Designing a minibinder against a Chloroflexota cupin

An arginine in one strand of the target hydrogen-bonds to the backbone at the very end of the starting binder. The target is a cupin from a Chloroflexota bacterium, possibly a single domain of it, and the binder is a three-helix protein of 66 residues. All structures and outcomes here are computed predictions, and none comes from an experiment.

Target sequence: MEPATGLEQFFDAAERLVADHGANPATFARIGNLLRIVAADGTLIDESRLDALHQSSAQATILGHGPTGSTLMLGRFSAEAPTPVHNHNSWGVICVVRGRDRHTLWRRQDDGSRVGQAQLQIIETRELAPGDVAWFPDVPADIHSQQGIGEAAWELVYFGRDPNERPRLYFDPDTGRVEERAAVQRPA

Starting binder: EETKFERYMSLYDKIMEKWKELAKESGIDEVSEDNIDLFFEATKEVAEENGENSDSAVAFFAAFFL

Backbone model:
């Protein structure tokens, strides 16, 4: 029997941890350790792949999906501007591969009853270096923003559920505006 | 006085239309997560056509996948 690929092994191990122990900080830390292994594997993540993201317009690529719909991405976050504050409809675990990242977690303060309106509060901000792990908890605490520090940051991001299955919310905390957009449209 | 958030979010429909156009030029009938690179090419082109910094727009729209 041929051994599973390194990404297949990652998905199997990560999904098994969740199935056995639940989606919680202790499990997220263990998934983070698995992400460090992927990040250090030159056959999976090499300099040319990171450079391709930098030199192309592409800021993200999907590395794969697990059997339960979990998703692993490789992403690049510019230092020129932060992402908007946004949610994911899932928890997620990140590992910085190159550069440094400012990761900010947010919490919604309003009850969501007014269309197009949201009030947010910062929960924490961390600066992450290569090999550092962070996570965002599940709904409703899955709201964050990120920005490279001085230079772009490259990260592995593992989502517990496929982030492209549902529309996301994008927030402007300065004005209280929130807009809903689908990242991917699928045929009916 | 439009904010950056408002200006960039107003480009969304144009970016989606451009993404579909670039996909068709590449023989792809429907856009999906399999052609995210074309989404960011579309973002860059639409930003430039609308007088916005393309690097800043690409950084903003990265959150649509990440």
């Amino acid at each position: 029997m041929e051994p599973a690929t390194g990404l297949e092994q990652f998905f199997d191990a990560a999904e098994r941890l969740v199935a056995d122990h639940g989606a919680n900080p202790a499990t997220f830390a263990r998934i983070g350790n698995l992400l460090r292994i992927v990040a250090a594997d030159g056959t999976l993540i090499d300099e040319s792949r990171l450079d391709a993201l930098h030199q192309s317009s592409a800021q993200a690529t999907i590395l794969g999906h697990g059997p339960t719909g979990s998703t692993l991405m490789l992403g690049r976050f510019s230092a020129e501007a932060p992402t908007p504050v946004h949610n994911h409809n899932s928890w997620g675990v990140i590992c910085v591969v190159r550069g440094r990242d400012r990761h900010t977690l947010w919490r919604r303060q309003d009850d969501g009853s007014r269309v197009g309106q949201a009030q947010l509060q910062i929960i924490e901000t961390r600066e992450l270096a290569p090999g550092d792990v962070a996570w965002f908890p599940d709904v409703p605490a899955d709201i964050h923003s990120q920005q490279g520090i001085g230079e772009a940051a490259w990260e592995l991001v593992y989502f517990g559920r496929d982030p492209n299955e549902r529309p996301r919310l994008y927030f402007d905390p300065d004005t209280g505006r929130v807009e809903e957009r689908a990242a991917v449209q699928r045929p009916a | 006085e439009e904010t950056k958030f408002e200006r960039y979010m107003s480009l969304y429909d144009k970016i989606m239309e451009k993404w579909k156009e670039l996909a068709k030029e590449s023989g792809i009938d429907e856009v999906s997560e399999d052609n995210i690179d074309l989404f960011f090419e579309a973002t860059k082109e639409v930003a430039e056509e609308n007088g916005e910094n393309s690097d800043s727009a690409v950084a903003f729209f990265a959150a649509f996948f990440l």

Every change is made in the binder. Each design is built from and compared with the incumbent, the best design so far.

Q: How does p.Tyr12Asn, in helix 1, fare?

A: It scores below the incumbent. Tyrosine lies against target Arg181 and hydrogen-bonds to the backbone of target Ala182. Asparagine keeps only the Arg181 contact, and probably covers that long side chain less well than a ring does.

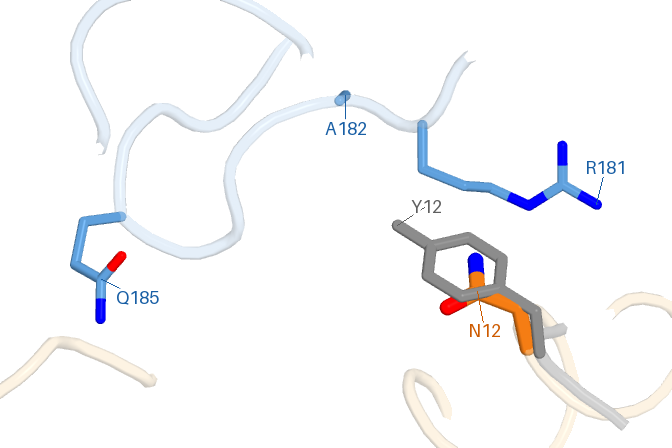
The p.Tyr12Asn change near target Arg181 and Ala182, with the old side chain gray, the new one orange and target residues blue. Each close-up shows one of several predicted models, with close polar atoms joined by dashes; a bond that most other predictions lack is treated as absent in the text.

Q: What comes of p.Tyr12Phe/p.Glu33Ile/p.Phe65Tyr?

A: The design scores below the incumbent. Phe12 stays on target Arg181 without the Ala182 bond. Ile33, in a loop, gives up a salt bridge to target Arg186 and a hydrogen bond to His65. In helix 3, Tyr65 shifts toward target Ala60 and Met73, losing its backbone bond to Arg168, while binder Leu66 loses its bonds to target His86 and His88. No one change can be singled out.

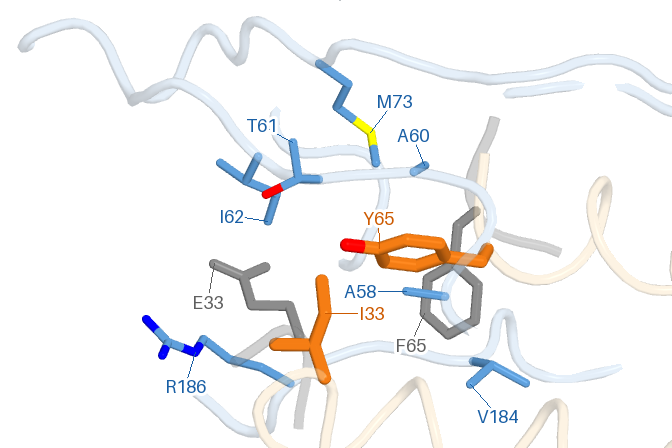
The p.Phe65Tyr and p.Glu33Ile changes, with target Ala60, Ile62, Met73, Val184 and Arg186.

Q: Where does p.Phe40Tyr/p.Glu41Leu/p.Ala62Gly land?

A: It scores below the incumbent. In helix 2, Tyr40 keeps target Ala58 and Gln59 but leaves Ser57, and Leu41 finds no lasting partner. In helix 3, Gly62 only grazes target Gln59, where alanine rested. Backbone bonds nearby rearrange, so the tip of the binder may be seated less well.

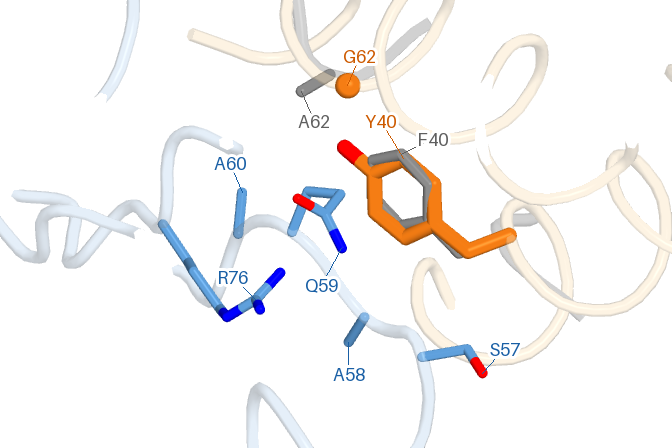
The p.Phe40Tyr and p.Ala62Gly changes, with target Ser57, Ala58 and Gln59.

Q: What does p.Asp55Glu do in helix 3?

A: It scores about level with the incumbent and is not kept. Aspartate has no stable contact, whereas the longer glutamate forms a salt bridge with target Arg76, hydrogen-bonds to Ser78 and touches Glu80. The nearby negative charge of Glu80 may offset the gain.

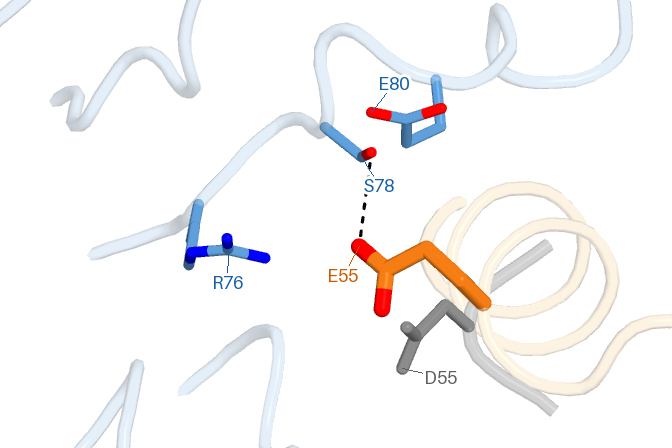
The p.Asp55Glu change, with target Arg76, Ser78 and Glu80.

Q: How does p.Glu6Lys/p.Met9Glu/p.Glu30Tyr compare?

A: This design scores far below the incumbent. Reversing the charge at position 6 in helix 1 removes a salt bridge to target Arg177. Glu9 pairs with target Arg181, but loses methionine's contact with Tyr170 and sits against the acidic Glu179. Tyr30, in a loop, merely brushes target Pro187. The helix 1 changes are the likelier causes, though neither is tested alone.

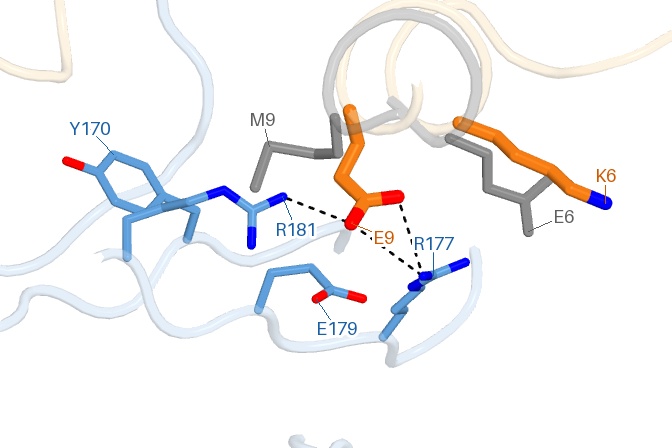
The p.Met9Glu and p.Glu6Lys changes, with target Tyr170, Arg177, Glu179 and Arg181.

Q: What happens with p.Ala63Tyr, near the end of helix 3?

A: It scores far below the incumbent. Alanine nestles against target Thr83, Pro84 and His86, with its backbone bonded to Arg168 and Tyr170. Tyrosine reaches target Gln59, Phe77 and the backbone of Arg76 and Ser78, but loses His86 and its own backbone bonds. Contacts in both other helices go too, suggesting that the ring pushes the binder out of place.

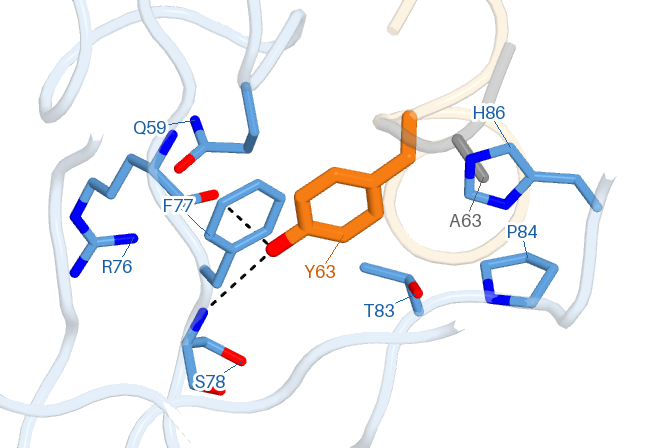
The p.Ala63Tyr change, with target Gln59, Phe77, Thr83, Pro84 and His86.

Q: What is the effect of p.Lys44His in helix 2?

A: The design scores much the same as the incumbent, which stays. Lysine and histidine each just skim target Ser57, so this position seems to contribute little.

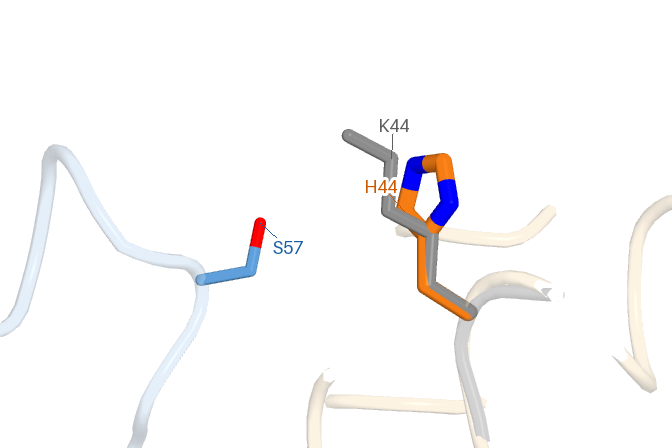
The p.Lys44His change beside target Ser57.

Q: How does p.Glu30Met/p.Glu33Asp/p.Ala62Gln turn out?

A: It scores well below the incumbent. Met30 hardly meets the target. Asp33 retains target Ile62 and His65, but loses the Arg186 salt bridge. Gln62 leaves target Gln59 for Phe77 and the backbone of Arg76. Crowding at position 62 is plausible, although the changes cannot be separated.

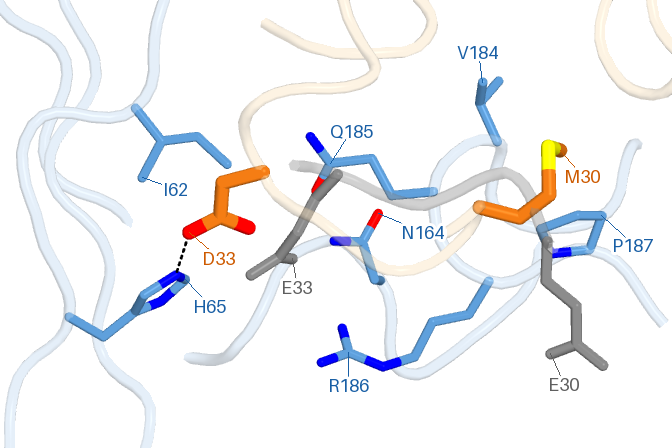
The p.Glu33Asp and p.Glu30Met changes, with target Ile62, His65, Gln185 and Arg186.

Q: What about p.Tyr12Phe alone?

A: It scores above the incumbent and replaces it. The ring stays on target Arg181 and trades the Ala182 hydrogen bond for contact with Ala183, which binder Met16 now also touches. A nonpolar ring apparently suits this spot, and the hydroxyl is dispensable. The earlier design containing this change therefore probably suffered from its other changes.

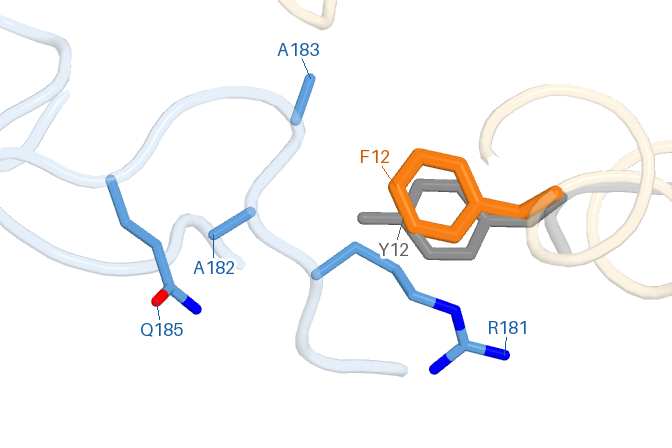
The p.Tyr12Phe change, with target Arg181, Ala182 and Ala183.

Q: How does helix 3 take p.Ala62Tyr?

A: The design scores far below the incumbent. Alanine touches only target Gln59, while tyrosine adds Ala60, Gly75 and Phe77. Meanwhile binder Met16 and Phe64 lose target Ala183, and binder Phe5 loses target Arg177. Fitting the ring in seems to cost contacts elsewhere.

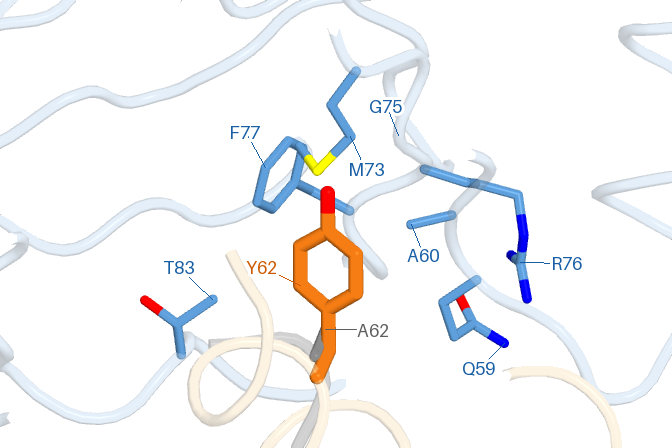
The p.Ala62Tyr change, with target Gln59, Ala60, Gly75 and Phe77.

Q: What follows from p.Phe65Arg, at the end of helix 3?

A: It scores far below the incumbent. Phenylalanine rests on target Ala183 and Val184, with its backbone bonded to Arg168. Arginine loses these and bonds to target Ala60 and Gln185 instead, and helix 1 sheds contacts as well. A charged side chain is probably a poor match for this nonpolar patch.

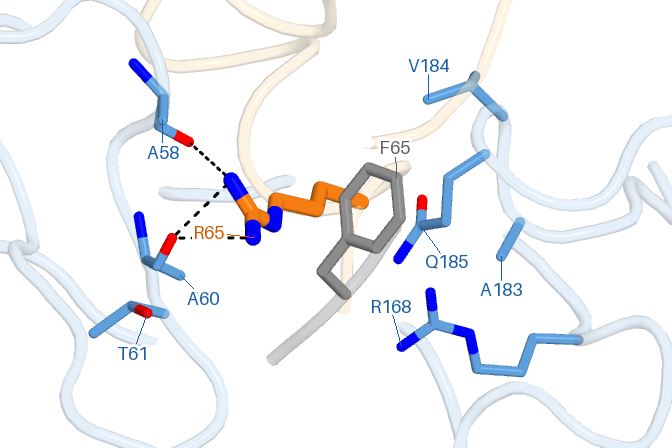
The p.Phe65Arg change, with target Ala60, Arg168, Ala183, Val184 and Gln185.

Q: How does p.Asp55Glu/p.Ser56Ala/p.Ala59Gly, all in helix 3, perform?

A: It scores above the incumbent and takes its place. Glu55 again engages target Arg76, Ser78 and Glu80. Ala56 settles against target Glu80, where serine only brushed Ala81, and Gly59 lies lightly along the same loop. Since p.Asp55Glu alone makes no clear difference, the smaller neighbors probably matter, alone or with it, perhaps by letting the helix sit closer.

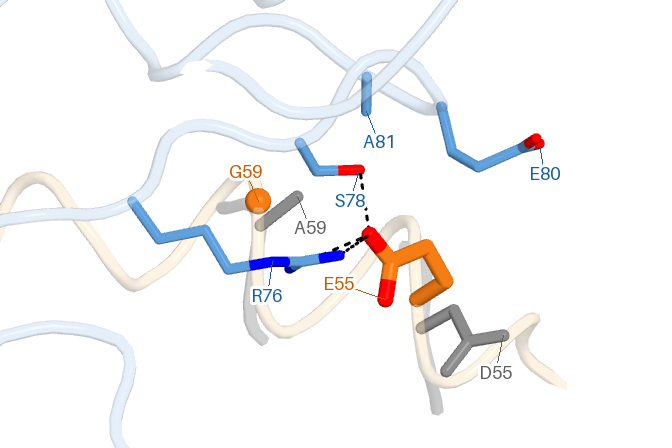
The p.Ala59Gly and p.Asp55Glu changes, with target Arg76, Ser78, Glu80 and Ala81.

Q: What results from p.Glu33Ala/p.Glu41Leu/p.Lys44Arg?

A: The design scores on a par with the incumbent and is set aside. Ala33 loses the target Arg186 salt bridge and a hydrogen bond to Asn164, but also escapes the like charge of Asp162. Positions 41 and 44 lose hydrogen bonds to target Ser57, and Arg44 approaches the positive target Arg76. These polar contacts appear to count for little overall.

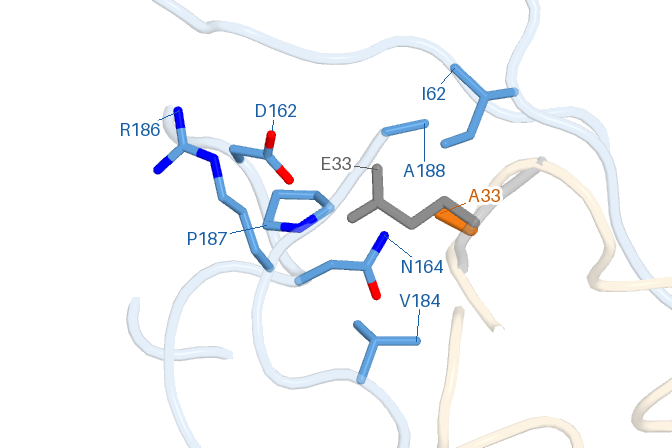
The p.Glu33Ala change, with target Ile62, Asp162, Asn164 and Arg186.

Q: Where does p.Phe12His/p.Phe40Leu/p.Glu41Met stand?

A: It scores below the incumbent. His12 keeps target Arg181 and hydrogen-bonds to it, but binder Met16 and Trp19 lose target Ala183. Leu40 touches target Ala58 as well as Gln59, and Met41 leaves Ser57. A cost from the more polar ring would fit the other results at position 12, but it is not isolated here.

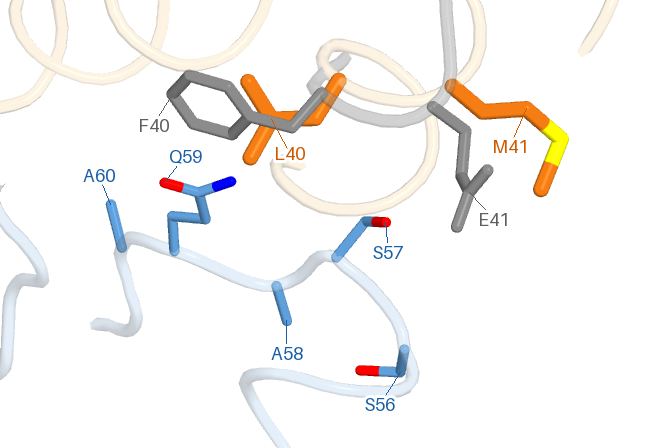
The p.Phe40Leu and p.Glu41Met changes, with target Ser57, Ala58 and Gln59.

Q: What does p.Met9Ile do in helix 1?

A: It scores about even with the incumbent, which remains. Isoleucine keeps target Glu179 and Arg181 but misses Tyr170, and binder Leu66 loses its bond to target His86. Either nonpolar side chain seems to serve.

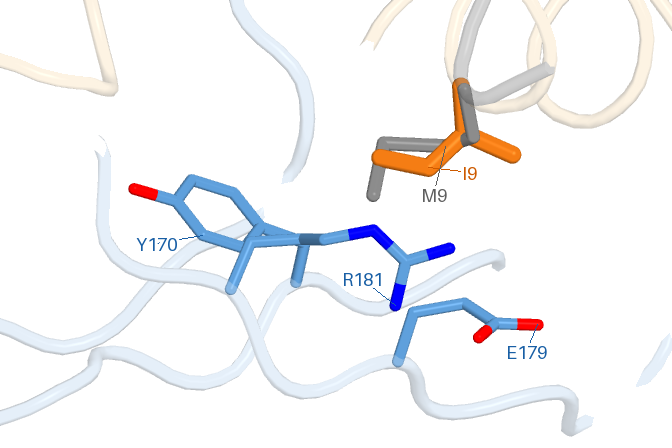
The p.Met9Ile change, with target Tyr170, Glu179 and Arg181.

The best design overall carries p.Tyr12Phe/p.Asp55Glu/p.Ser56Ala/p.Ala59Gly. It scores above the start, and its interface is predicted with confidence.

Final binder: EETKFERYMSLFDKIMEKWKELAKESGIDEVSEDNIDLFFEATKEVAEENGENSEAAVGFFAAFFL

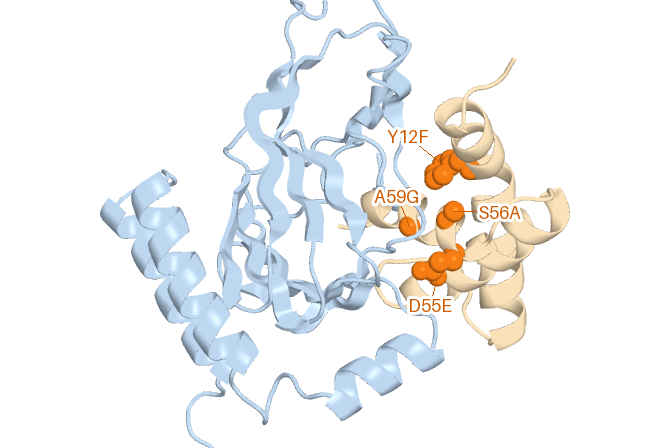
The final complex, with the target pale blue, the binder pale orange and side chains that differ from the start as orange spheres.

The predictions favor a binder whose tip lies snugly against the target, with the backbone of binder Ala63, Phe65 and Leu66 bonded to target Arg168. Leu66 rests among target Ala60, Met73, Gly75 and Phe77, and Phe65 covers target Ala183 and Val184. Alanine is favored at binder positions 62 and 63. Earlier in helix 3, Glu55, Ala56 and Gly59 are favored as a set, facing target Arg76 and the adjoining loop.

On helix 1, the modelled interface uses Phe5 against target Tyr170 and Phe171, Glu6 paired with target Arg177, and a nonpolar residue at 9 and phenylalanine at 12 against target Arg181. Binder positions 33, 41 and 44 look more tolerant.

The predictions argue against bulk at 62 or 63, arginine at 65 and a small polar residue at 12. Less certainly, they also disfavor a positive charge at 6 together with a negative one at 9. New contacts are not expected to improve binding when they unseat the tip of the binder or helix 1.